Scientist: The target is RstB, with this sequence: MKLEGLIFDKSDIIGEVKKRFGTEQTFTVGKVTLITTNPTQTITFHVSEELWSDGKGGDALLSLVGQRTTFDLEFKQSKYGDTEGRHREITGFHLFKLPSVSPMKS

The starting minibinder is: SLNMSEEEARRYLLRRFPNFFQGFKEGRIQQEVVEHGFRRKAKYRPYFPVMLRLLRRLRAEGEAEAAAQ

Folding the sequences together gives this model.
């Protein structure tokens, strides 16, 4: 699904540390808040460990702050263990791929 | 209420949200979207009147620049 919107501020791009179930290994995912139009509202989407890529995906999204962008989203469920070893699920919009950055023209 | 002048607050907002206000000036970002963004964050609530006046100023500047081309 394609959704057009913008990220208002750098604080709307958050890295979240998760644990792999049954281990002490950690990984980082992303959570992004997007402002849409028609209607004007907020939508939250999640960024997989692969797309977050140890912060590189976060930096790519940061470059889009304040820019009206089309995001490729999919509605799905992701699973992980929390810091207390409990099974946790994230259901909702997830980023399908990082958006293409338009070339700057001088 | 703010502990700064209107000019200081305006410069702060432009420094803090440069892409956002530039996008508004160029017509890529609607006023309703800017208002929604500021309304979401409690720490920017005191800036809301200054932000609205800044948007009016930027709209006038953008129109003047377009007319001069």
């Amino acid at each position: 699904m394609k959704l057009e919107g913008l990220i208002f501020d750098k604080s709307d791009i958050i890295g979240e540390v998760k644990k792999r179930f049954g281990t002490e290994q950690t990984f980082t995912v992303g959570k992004v808040t997007l402002i849409t139009t028609n209607p004007t509202q907020t939508i939250t989407f999640h960024v997989s460990e692969e797309l977050w890529s140890d912060g590189k995906g976060g930096d790519a999204l940061l470059s889009l702050v304040g820019q009206r962008t089309t995001f490729d989203l999919e509605f799905k469920q992701s699973k992980y263990g929390d810091t207390e070893g409990r099974h946790r699920e994230i259901t909702g919009f997830h980023l399908f791929k990082l958006p293409s950055v338009s070339p700057m023209k001088s | 209420s703010l502990n700064m002048s209107e000019e200081e607050a305006r410069r702060y907002l432009l420094r803090r949200f440069p892409n956002f206000f530039q996008g508004f000036k160029e017509g890529r970002i609607q006023q309703e979207v800017v208002e929604h963004g500021f309304r979401r964050k409690a720490k920017y609530r005191p800036y809301f009147p200054v932000m609205l006046r800044l948007l009016r100023r930027l709209r006038a500047e953008g129109e003047a620049e377009a007319a001069a081309q």

Every structure and effect on binding discussed here comes from computation, not experiment.

How should the Q30T variant rank against the starting baseline?

Colleague: Level with it in predicted binding. The binder's loop residue Gln30 only grazes target Thr37 and Arg68, and threonine makes no lasting contact, so little is lost. The change is not kept.

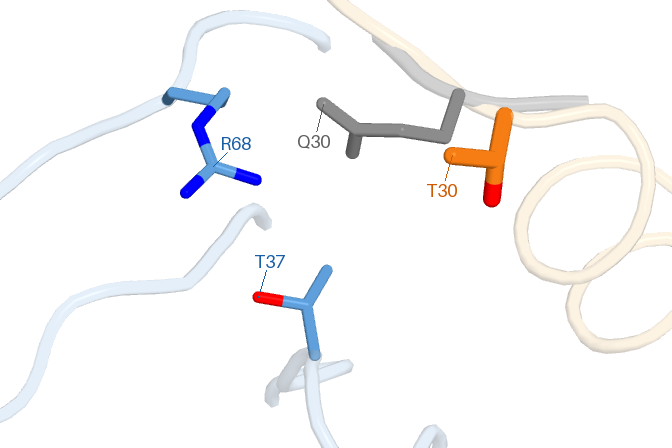
Q30T near target Thr37 and Arg68, with the old side chain gray, the new one orange and target residues blue. These views use one predicted model apiece and draw its polar contacts as dashes; only those that persist from model to model count as bonds in the text.

Scientist: Is N19E with E32D predicted to bind more strongly?

Colleague: No, it appears comparable, so the baseline stays. Binder Glu19 loses asparagine's hydrogen bond to the target's Val65 backbone and its packing on Gly66. In the binder's third helix, the shorter Asp32 still hydrogen-bonds to target Thr40.

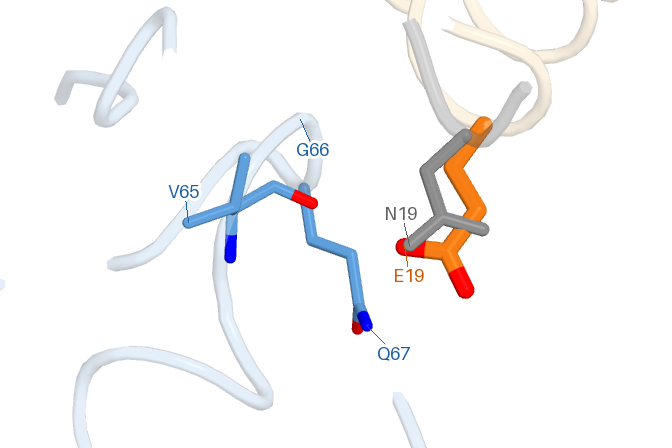
N19E beside target Val65, Gly66 and Gln67.

Scientist: Would V33Y with G37F disrupt binding?

Colleague: Yes, predicted binding weakens. In the baseline's third helix, Val33 rests against target Leu6, and Gly37 skims target Phe8 and Ile35. The variant cannot be placed reliably, perhaps because the added rings crowd this face.

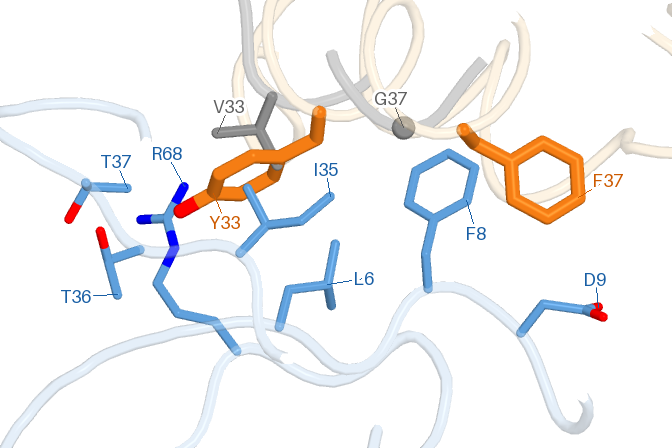
V33Y and G37F near target Leu6, Phe8 and Ile35.

Scientist: Where does G37Y with F38V rank?

Colleague: Below the baseline in predicted binding, with no dependable docking arrangement. Binder Phe38 normally packs against target Phe8. Losing that ring, adding bulk next door, or both could be responsible.

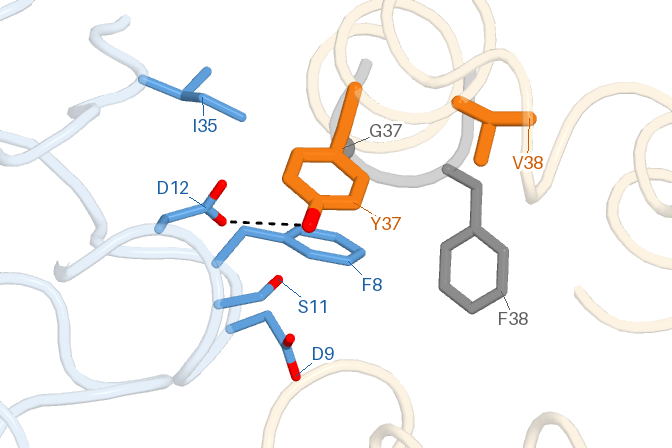
G37Y and F38V near target Phe8, Asp12 and Ile35.

Scientist: Does H36A with G37F bind more strongly?

Colleague: No, it is predicted to bind more weakly, and its placement is uncertain. Alanine removes the binder ring that lies against target Ile35, Thr40 and Gln41, but the glycine is also replaced, so the causes cannot be separated.

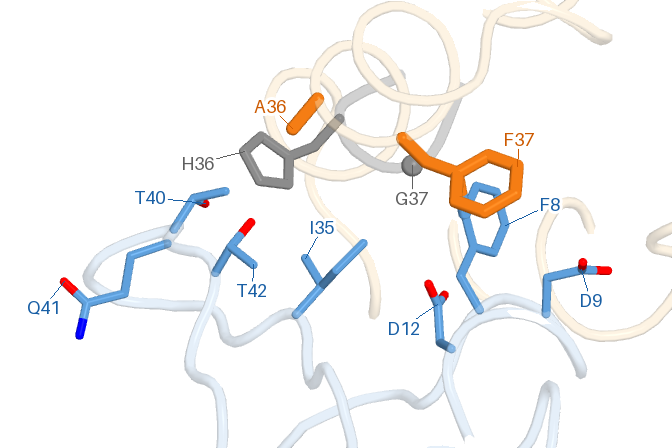
H36A and G37F near target Phe8, Ile35, Thr40 and Gln41.

Scientist: Would G37M alone disrupt binding?

Colleague: Yes, modelled binding suffers, and no clear bound arrangement emerges. Even a flexible side chain is costly here. Binder Gly37 stays, and probably lets the helix approach target Phe8 and Ile35 more closely than a large residue allows.

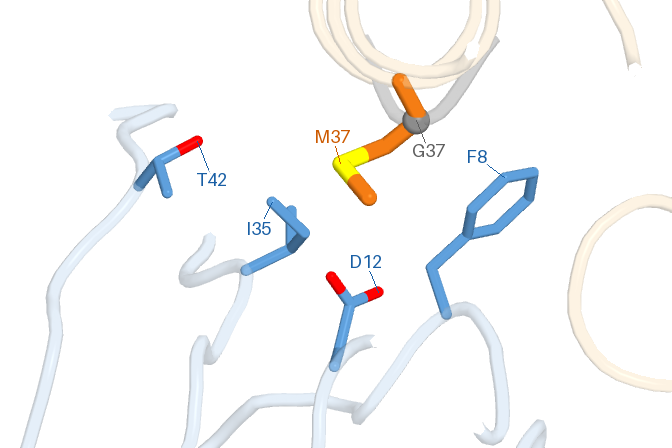
G37M near target Phe8, Asp12, Ile35 and Thr42.

Scientist: How does F17K with N19L compare with the baseline?

Colleague: Predicted binding is level, so neither is kept. Binder Lys17 trades packing on target Phe8 and Asp9 for a salt bridge to Asp9, while binder Arg16 loses its own. Binder Leu19 leans on target Gln67 instead of Val65 and Gly66. Binder Phe20 gains contact with target Gly66 but leaves Leu6. These and other exchanges may cancel out.

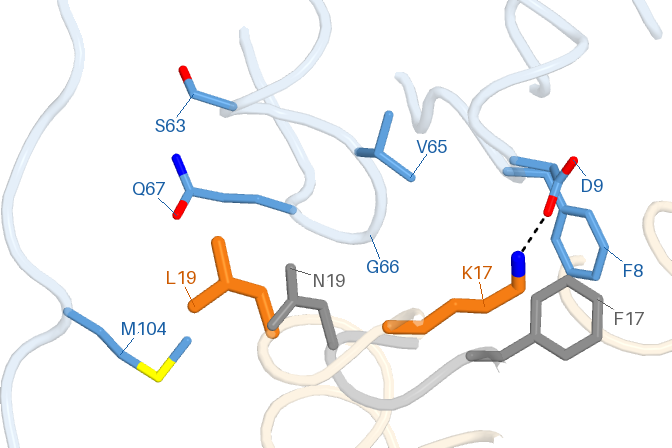
F17K and N19L near target Phe8, Asp9, Gly66 and Gln67.

Scientist: Is F38T expected to strengthen binding?

Colleague: No, it is expected to weaken it, and the binder's position becomes unreliable. Small, polar threonine probably cannot replace the aromatic packing against target Phe8, which fits the earlier variant carrying valine here.

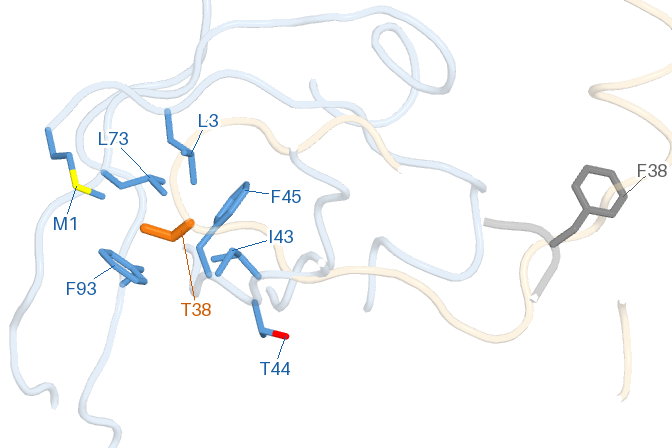
F38T, laid onto the earlier design's pose, with target residues including Ile43, Phe45 and Phe93.

Scientist: Would R28K disturb binding?

Colleague: No, predicted binding looks undisturbed, and the baseline stands. Either residue in this binder loop only brushes target Arg68, with lysine also grazing Ser106. Binder Asn19 loses its hydrogen bond to target Val65 at no apparent cost.

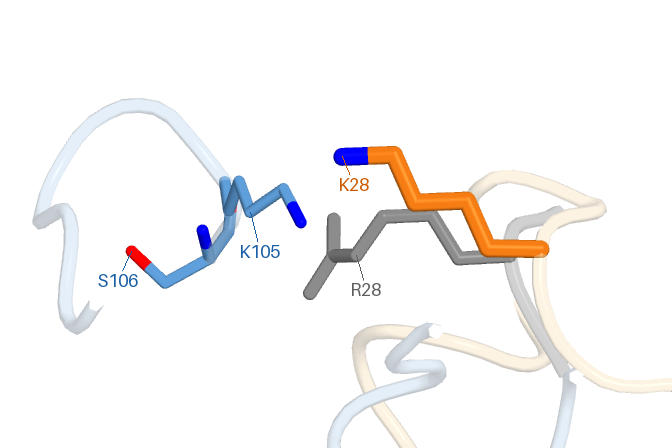
R28K near target Lys105 and Ser106.

Scientist: How should Q30P with H36L rank?

Colleague: Above the baseline in predicted binding, so both carry forward. Binder Pro30 settles against target Thr37, which glutamine hardly reached, and may stiffen the loop. Binder Leu36 keeps histidine's contacts with target Ile35, Thr40 and Gln41, offering a greasier surface that may suit Ile35. Either change could supply the gain.

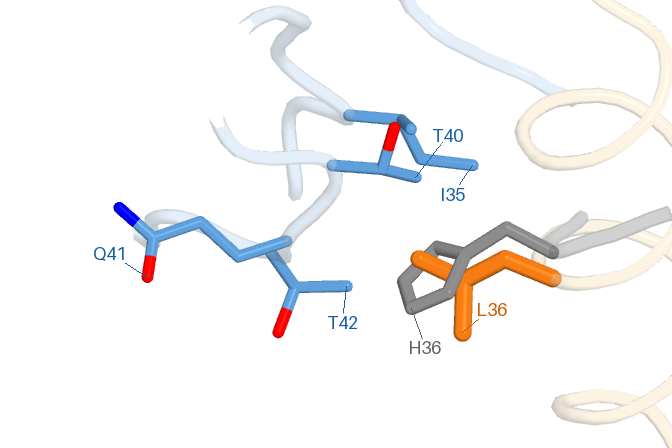
H36L beside target Ile35, Thr40, Gln41 and Thr42.

Scientist: Is R40K predicted to bind more strongly than this new baseline?

Colleague: No, it appears weaker. In the binder's third helix, lysine preserves the salt bridge to target Asp12 and the packing on Thr42, and even adds contact with Ile35. The contacts do not explain the loss. Arginine stays.

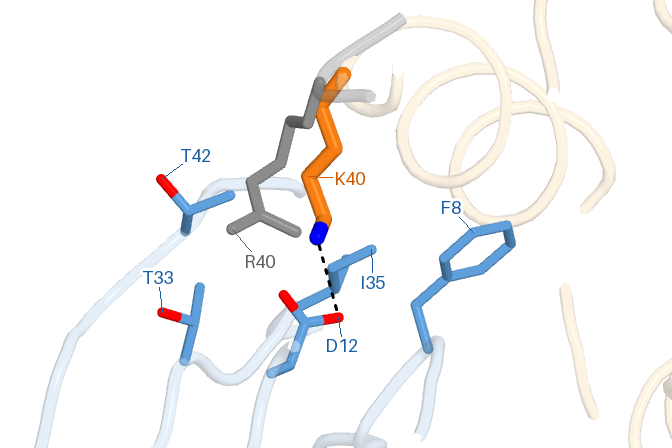
R40K near target Asp12, Ile35 and Thr42.

Scientist: Would F20Y with K41R disrupt binding?

Colleague: Yes, the predicted loss is large, with no trustworthy placement. Binder Phe20 sits against target Leu6 and Phe8, where an added hydroxyl may be unwelcome. Binder Lys41 lies along target Phe8, hydrogen-bonds to Ser11 and pairs with Asp12, an arrangement arginine might not reproduce. Neither change can be singled out.

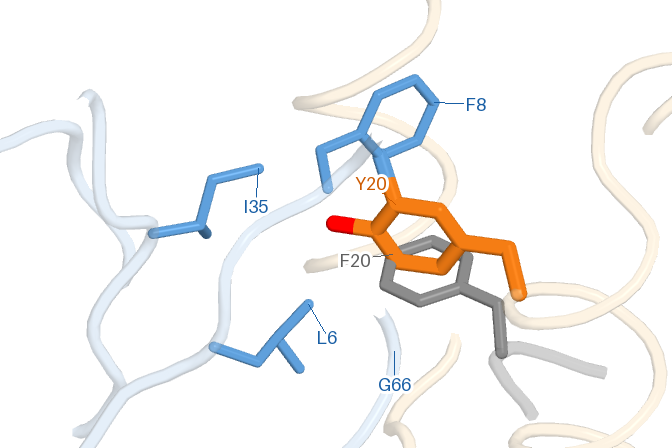
F20Y near target Leu6, Phe8, Ile35 and Gly66.

Scientist: Where does F17H with G23N rank?

Colleague: Above the baseline in computed binding, and both are kept. Binder His17 retains the packing on target Phe8 and Asp9. In the binder's second helix, Asn23 hydrogen-bonds to the target's Gly66 backbone, whereas glycine had no stable contact. Binder Tyr44 also comes to rest on target Phe8.

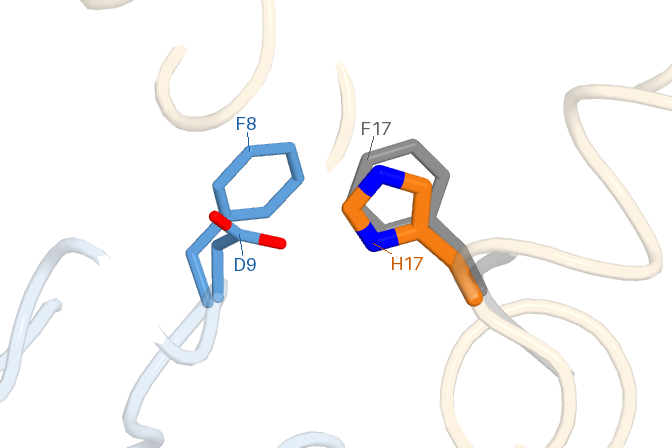
F17H beside target Phe8 and Asp9.

Scientist: Is F20L predicted to bind more strongly?

Colleague: Yes, it appears to bind far more strongly and becomes the baseline. From the second helix, binder Leu20 touches target Leu6, Phe8 and Gly66, just as phenylalanine did, while binder Val33 picks up packing on target Leu6. A smaller hydrophobic side chain may let the surfaces fit together better.

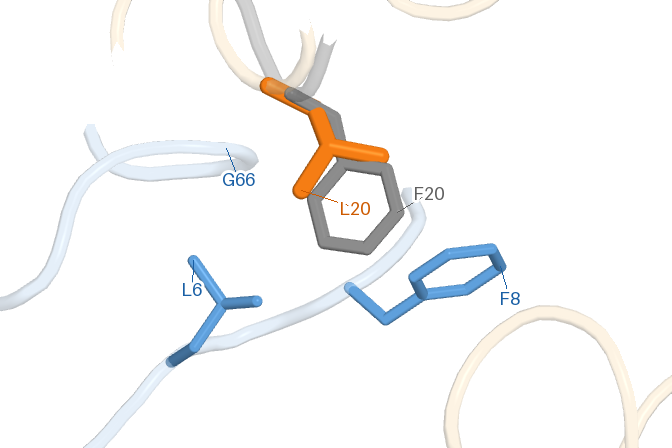
F20L among target Leu6, Phe8 and Gly66.

Scientist: Would R28K with E32L disrupt binding?

Colleague: No, modelled binding is about the same, and neither is adopted. Binder Lys28 loses the backbone hydrogen bond that arginine now makes with target Arg68. Binder Leu32 packs against target Thr40 as glutamate does, suggesting that this contact needs no charge.

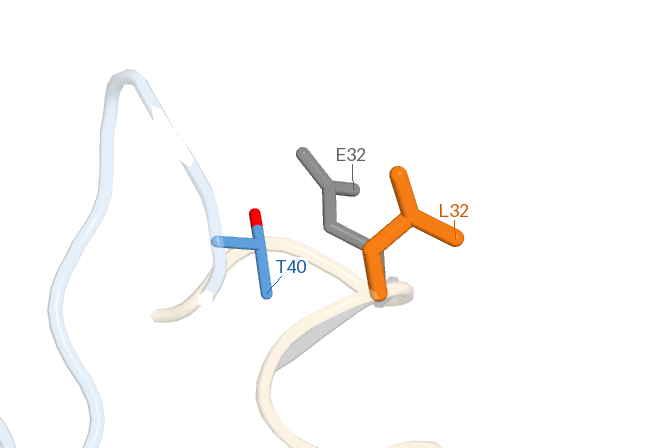
E32L beside target Thr40.

Scientist: How does the reversal H17F rank?

Colleague: Level in predicted binding, so histidine stays. Both rings cover target Phe8 and Asp9, although with phenylalanine binder Leu20 loses target Leu6 and binder Tyr44 loses target Phe8. This suggests that G23N supplied the earlier paired gain, though position 20 has changed since.

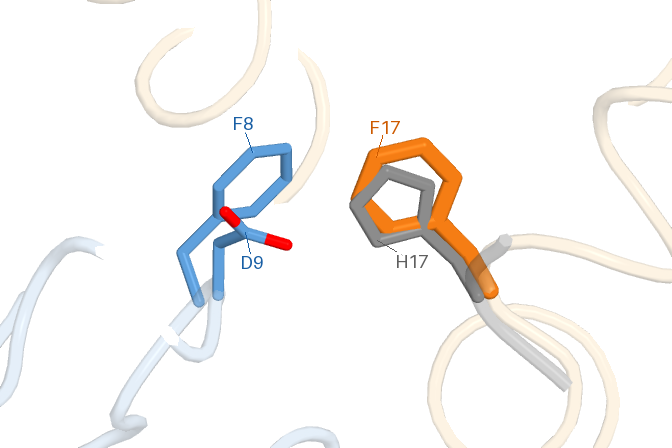
H17F beside target Phe8 and Asp9.

Scientist: Does N19R with F48Y strengthen binding?

Colleague: No, it is predicted to be comparable, and the baseline holds. Binder Arg19 keeps the contact with target Gly66 and adds a hydrogen bond to the Ser63 backbone, without evident benefit. Binder position 48, in the fourth helix, makes no lasting contact either way.

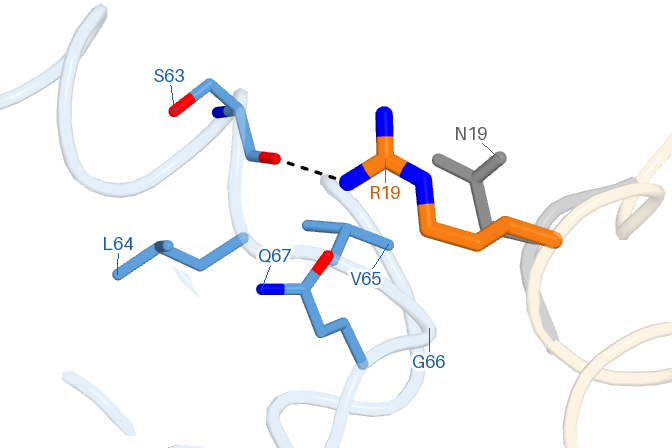
N19R near target Ser63, Val65 and Gly66.

Scientist: Would K43Q with E63A disrupt binding?

Colleague: No, predicted binding looks unaffected, probably because neither position in the binder's fourth helix engages the target before or after. Neither change is kept.

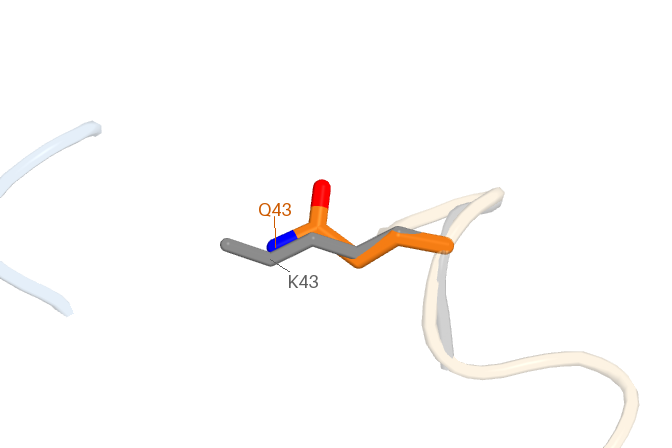
K43Q, with no target residue close enough to be drawn.

Scientist: Which design comes out best overall?

Colleague: The one carrying F17H, F20L, G23N, Q30P and H36L. It has a confidently modelled interface and is predicted to bind far better than the start.

Its sequence is: SLNMSEEEARRYLLRRHPNLFQNFKEGRIPQEVVELGFRRKAKYRPYFPVMLRLLRRLRAEGEAEAAAQ

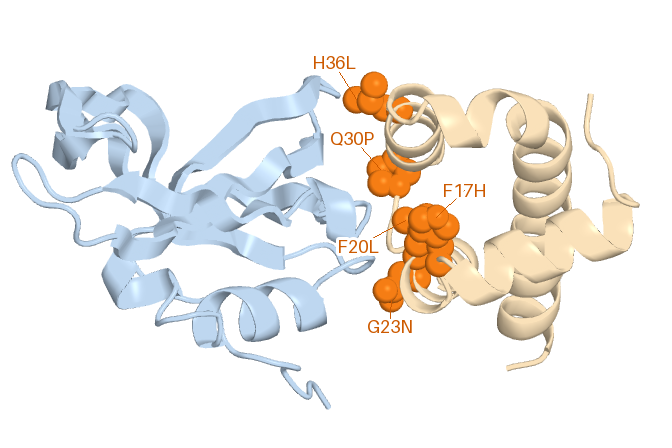
The final complex, with the target pale blue, the binder pale orange and side chains that differ from the start as orange spheres.

Scientist: What does this target want from a binder?

Colleague: The predictions favor closely fitted hydrophobic packing over target Leu6, Phe8 and Ile35. On the binder, that means leucine rather than a ring at 20, phenylalanine at 38, and aliphatic Ile29, Val33 and Leu36, with Gly37 leaving room and Pro30 resting on target Thr37.

Around that patch, they favor binder Arg40 and Lys41 pairing with target Asp12, and binder Asn23 hydrogen-bonding to the target's Gly66 backbone. Binder positions 17, 19, 28 and 32 tolerate the alternatives tried. The predictions argue against bulk at 37, a small side chain at 38, lysine at 40, and the combination of Tyr20 with Arg41.